Fitting a minibinder to a DUF6879 family protein

The surface this binder came to cover lay along a helix near the start of the target chain, taking in the adjoining loops, part of another helix and a stretch of strand. The target was a DUF6879 family protein from Streptosporangiales, possibly just one domain of it.

The target sequence: MRLENDVWQAYFETFQHSAFRLETHPVYAVPGEDSTFQRFLSGERPTGEHAKEWTDKVRRYLSTNRSISRVHVVTRPLSDYLRYEFSWWYRFNAEAGEDIRILDVTDRPDLDLPGYDFYLFDESRVVKMLYRSDGTQTGRELLEDADPTEYIRYRDTAVRESVPFAEYVADRP

The starting binder, 76 residues long: SDDDDVLDEDEKELLAVVFAFQAKGAVPDLNFEGASTETVRRVLEDARARKESSDNPSFWERVIRLLEKLLRRKQQ

Every structure and outcome here came from a model's prediction, and none from a lab measurement. At the outset, the model could not place the binder on the target with confidence. Each variant was built on the running best and compared with it, and all swaps were in the binder.

We began with V to T at position 18, Q to M at 22, K to L at 24 and W to Q at 60. Predicted binding was weaker. Neither version had a reliable placement, so contacts could not explain the difference, and the starting design stayed.

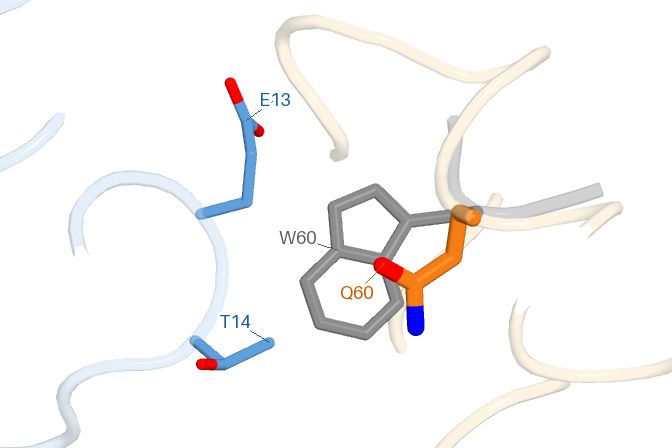
W to Q at position 60 near target E13 and T14, with the old side chain gray, the new one orange and target residues blue. The close-ups each come from a single predicted structure, whose polar contacts are dashed; the discussion ignores those that don't recur across predictions.

Next came R to E at position 50, in the binder's second helix. Predicted affinity increased, and this became the running best. The binder now settled into a position, although E50 itself held no consistent contact. Target R66 lay in that neighborhood, so replacing a positive charge with a negative one may have relieved repulsion.

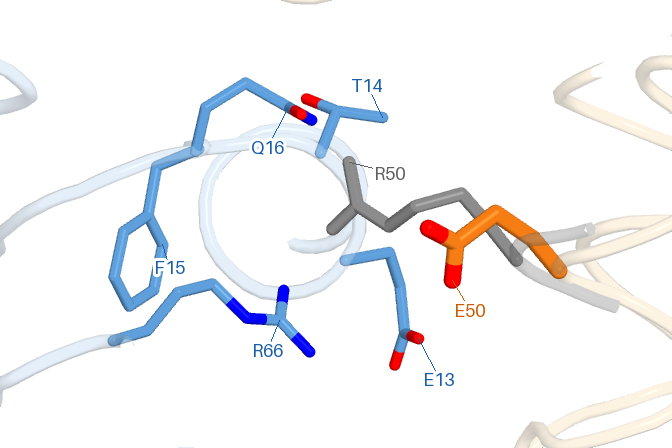
R to E at position 50, with target E13, T14, F15, Q16 and R66.

W to F at position 60, in the third helix, was expected to hurt. The tryptophan had rested against target E13 and T14, while phenylalanine reached only E13. The smaller ring probably covered too little of the target helix, and W60 was kept.

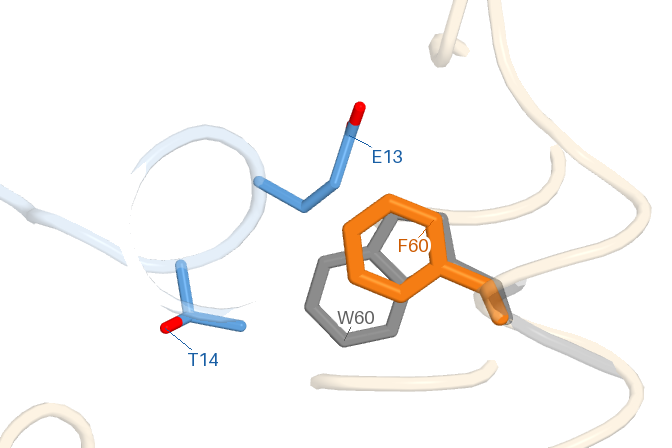
W to F at position 60, with target E13 and T14.

Another variant combined L to I at position 14, D to L at 55, N to H at 56 and R to H at 62. It was far inferior by the score and was dropped. Binder L14 had only grazed the target, but the others had polar partners. Binder D55 formed a salt bridge with target K57, despite sitting near the like-charged target E13. Binder N56 hydrogen-bonded to that E13, and binder R62 paired with target D6. Removing these together plausibly explains why the model could no longer place the binder.

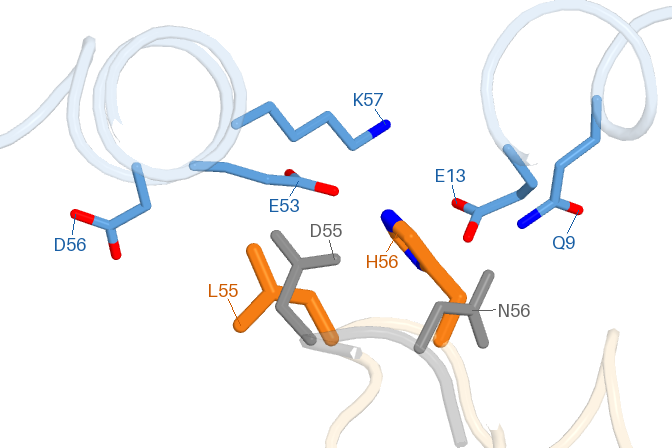
N to H at position 56 and D to L at 55, with target Q9, E13, E53, D56 and K57.

With V to Y at position 27, D to R at 46, S to E at 53 and W to Y at 60, predicted binding was much weaker. Binder V27 and D46 had no regular partners, whereas S53 had hydrogen-bonded to target R60 and W60 had lain on the target helix. The variant had no dependable placement and was set aside, with no single swap identifiable as the cause.

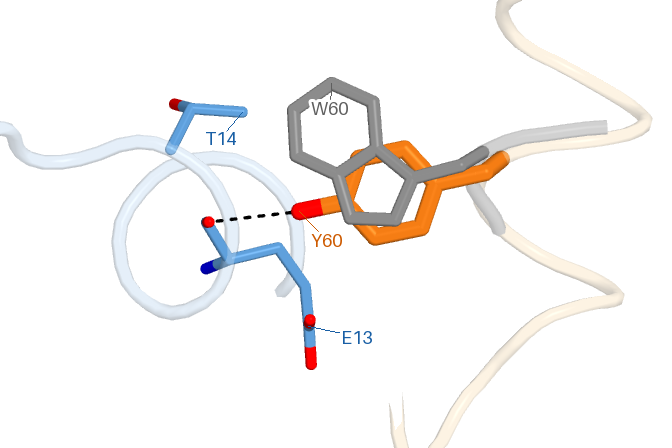
W to Y at position 60, with target E13 and T14.

We then come to V to S at position 18 with R to M at 62. Predicted affinity fell sharply, and the running best stood. The binding arrangement became uncertain again. Binder V18 had merely brushed target T14, but R62 had made the salt bridge to target D6, which uncharged methionine cannot do. That was a likely cost, though the serine may have contributed.

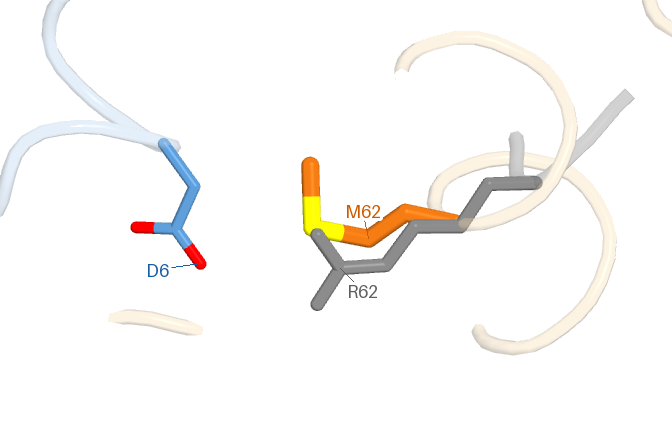
R to M at position 62, with target D6.

Q to M at position 22, together with L to T at 30, was expected to help greatly, and both swaps were carried forward. At the end of the first helix, the glutamine had skimmed target Q16, and methionine lightly touched T14 as well. Binder T30, in a loop, picked up a faint contact with target E144. Elsewhere, binder D29 gained a salt bridge to target R125, and binder D55 settled against target R60. The local changes were small for such a gain, so the binder may have seated better as a whole.

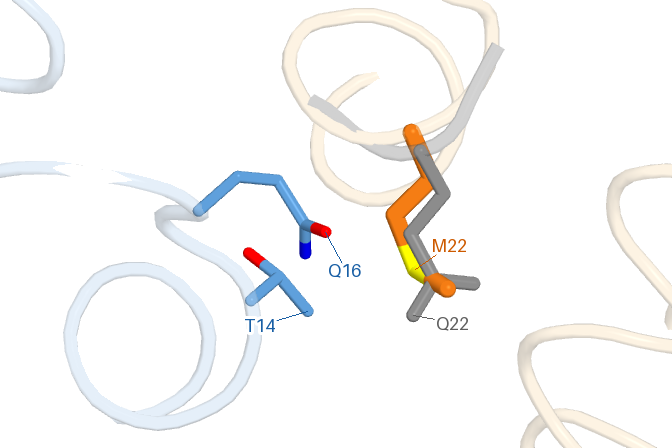
Q to M at position 22, with target T14 and Q16.

The following variant carried F to I at position 21, E to L at 50 and F to V at 59. Predicted binding was far weaker, so none was kept. Binder F21 had nestled among target Y11, T14, F15, F121, D122 and R125, and binder F59 had covered target A10, E13 and T14. Binder E50 had been just within reach of target Q16 and R66. Afterward, no placement was trustworthy. Short, branched side chains probably could not fill the space of the rings, although the lost charge may also have mattered.

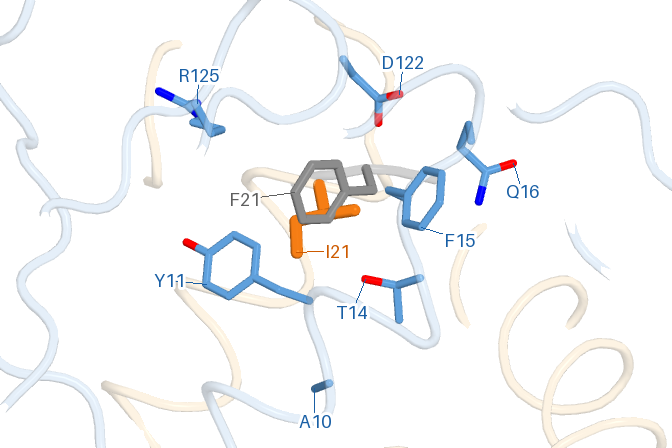
F to I at position 21, with target A10, Y11, T14, F15, Q16, D122 and R125.

S to K at position 53 with F to V at 59 was expected to hurt badly, and the running best was unchanged. Lysine kept the backbone hydrogen bond to target R60, but brought a positive charge near that arginine. Valine still touched target A10 and E13 while falling short of T14. Binder D55 also lost its salt bridge to target K57, and a new hydrogen bond from binder S54 to target E13 evidently did not compensate.

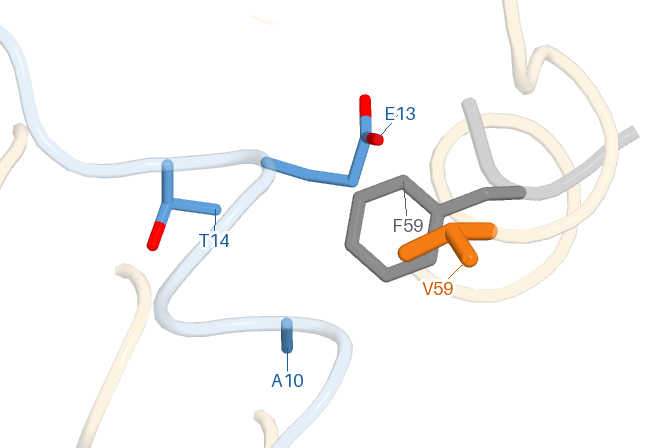
F to V at position 59, with target A10, E13 and T14.

Then came D to T at position 8, L to I at 14, P to G at 28 and F to Y at 59. This variant was superior by the score and became the running best. Tyrosine preserved the ring's packing on target A10 and E13 and hydrogen-bonded to T14. Binder position 14 shifted its light touch from target A10 to D6 and V7, while loop positions 8 and 28 remained without steady partners. The gain came despite losing the bridge from binder D29 to target R125 and the packing of binder W60 on target E13. The new hydrogen bond was an appealing explanation, but it was not isolated.

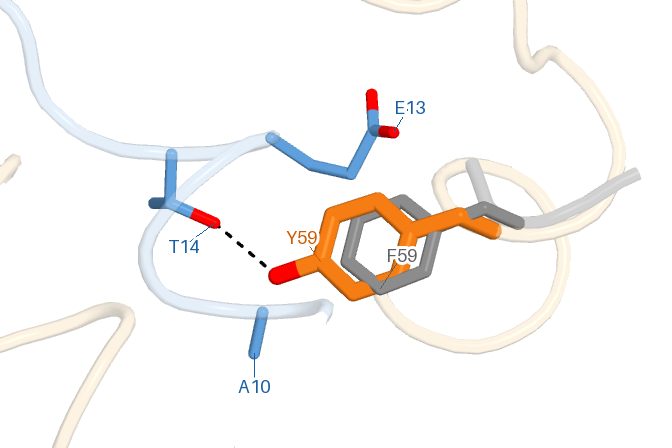
F to Y at position 59, with target A10, E13 and T14.

For M to E at position 22, made alone, predicted affinity decreased steeply. Methionine had by now been lying against target T14 and Q16. Glutamate traded that packing for a hydrogen bond to Q16, and the salt bridge that binder E50 had developed with target R66 disappeared. This spot seemed to prefer a flexible, nonpolar side chain to a charge, and M22 stayed.

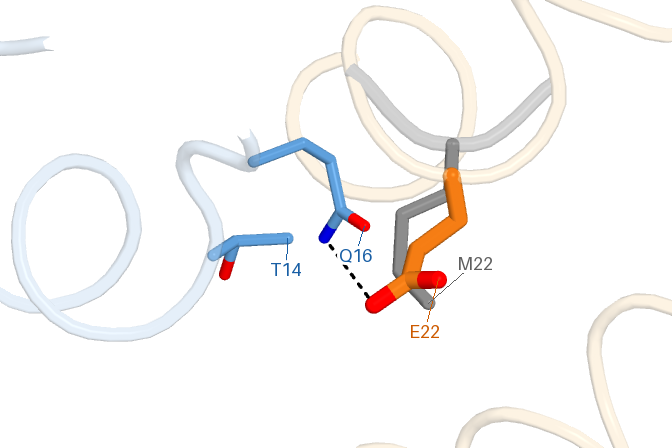
M to E at position 22, with target T14 and Q16.

V to N at position 17 with E to K at 50 was far inferior by the score and was discarded. The model lost confidence in where the binder sat. Valine had packed against target A10 and Y11, a nonpolar patch likely ill suited to asparagine. Lysine put a positive charge where glutamate had paired with target R66. Either could have been responsible.

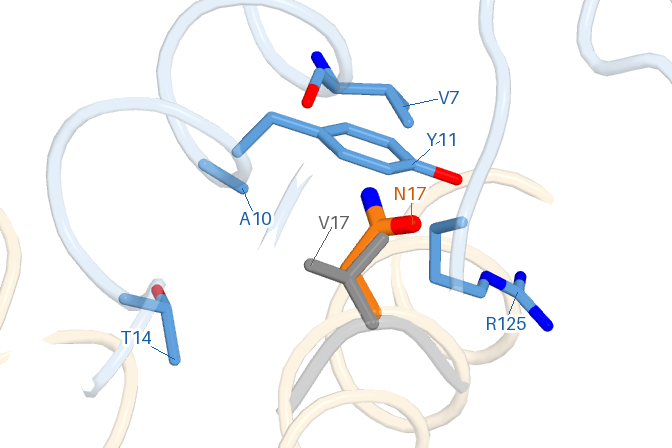
V to N at position 17, laid onto the earlier design's pose, with target V7, A10, Y11, T14 and R125.

With D to T at position 10, A to S at 16 and S to E at 53, predicted binding was stronger, and all were adopted. Binder D10 had sat near target D6, negative against negative, and threonine removed that pairing while hydrogen-bonding to target E4. Binder S16 made a hydrogen bond to target R125 that alanine's side chain could not offer. Binder E13 also gained packing on target M1, and binder I14 on target A10. Position 53 gave up its bond to target R60, so the contacts pointed toward the first helix as the source of the gain.

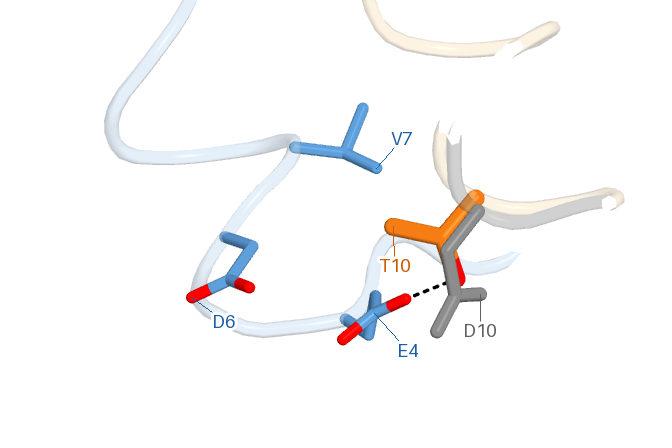
D to T at position 10, with target E4, D6 and V7.

E to Q at position 13, I to R at 14, A to Y at 20 and Y to F at 59 were together expected to hurt, and were not retained. Binder Q13 kept the packing on target M1 and V7. Binder R14 exchanged packing on target V7 and A10 for a salt bridge to D6, and binder Y20 stayed on target R125 while adding a hydrogen bond to S124. Binder F59 touched target T14 without hydrogen-bonding to it, and binder W60 gained packing and a hydrogen bond with target E13. However, binder S16 lost its bond to target R125, M22 slipped off Q16, and E50 parted from R66. The new contacts apparently did not repay those losses.

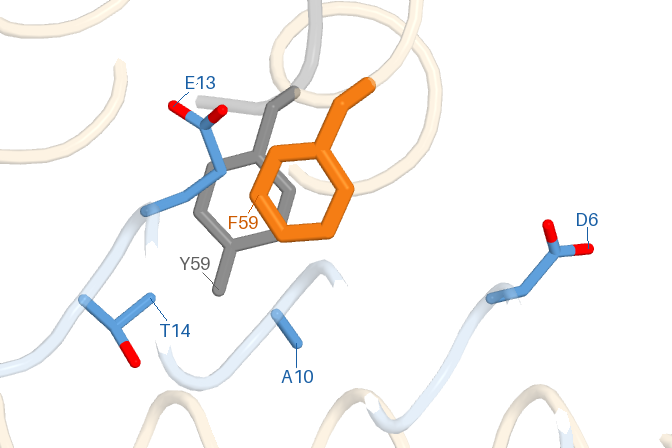
Y to F at position 59, with target D6, A10, E13 and T14.

F to Y at position 21 with E to A at 50 made predicted binding much weaker, and the running best held. Tyrosine kept the ring's neighbors and added hydrogen bonds to target S124 and the backbone of target F121. But alanine could not bridge to target R66, binder A20 came off target R125, and binder M22 came off target Q16. The hydroxyl may have nudged the helix, or the missing charge may have been enough.

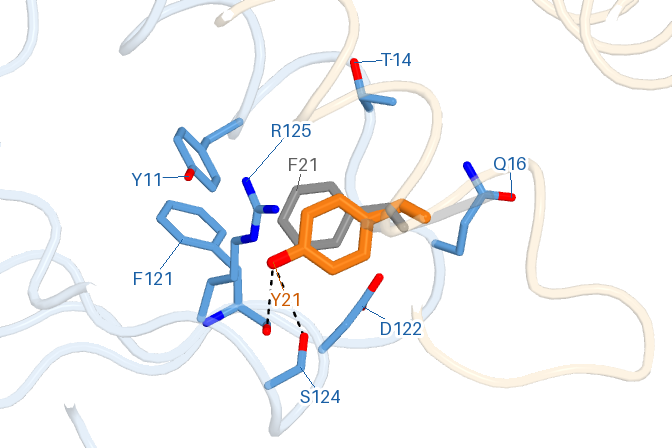
F to Y at position 21, with target Y11, T14, Q16, F121, D122, S124 and R125.

The overall best was therefore the variant that introduced T10, S16 and E53. It had a confidently modelled interface and was far superior to the start by the score.

Its sequence: SDDDDVLTETEKEILSVVFAFMAKGAVGDTNFEGASTETVRRVLEDARAEKEESDNPSYWERVIRLLEKLLRRKQQ

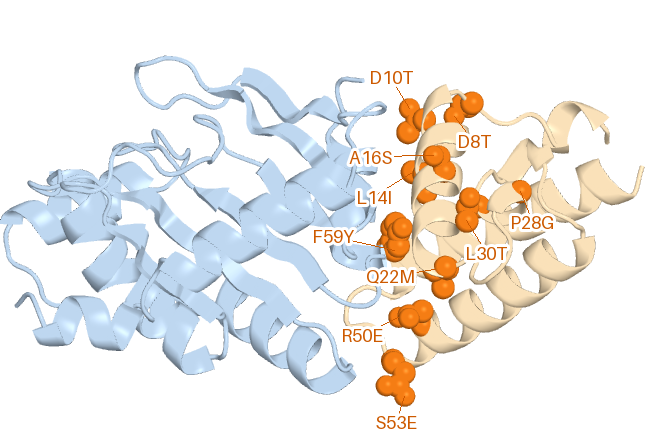
The final complex, with the target pale blue, the binder pale orange and side chains that differ from the start shown as orange spheres.

So what did this target want? The predictions favored a nonpolar core on the binder's first helix, with F21 in the hollow around target Y11, F15 and F121, flanked by I14, V17, a small A20 and a flexible M22. On the third helix they favored large aromatic rings, Y59 and W60, over the target's first helix. Around that core they favored matched charges, with binder E50 facing target R66, binder D55 facing target K57 and R60, and binder R62 facing target D6. Neutral hydrogen bonders completed the rim, with binder T10 at target E4, binder S16 at target R125 and binder N56 at target E13.

The clearest things to avoid, each seen in a lone swap, were a charged glutamate at 22, a smaller ring at 60 and arginine at 50. Much of the rest was inferred from grouped swaps, where the predictions went against shrinking the aromatic anchors, stripping out salt bridges, and adding polar contacts at the expense of existing packing.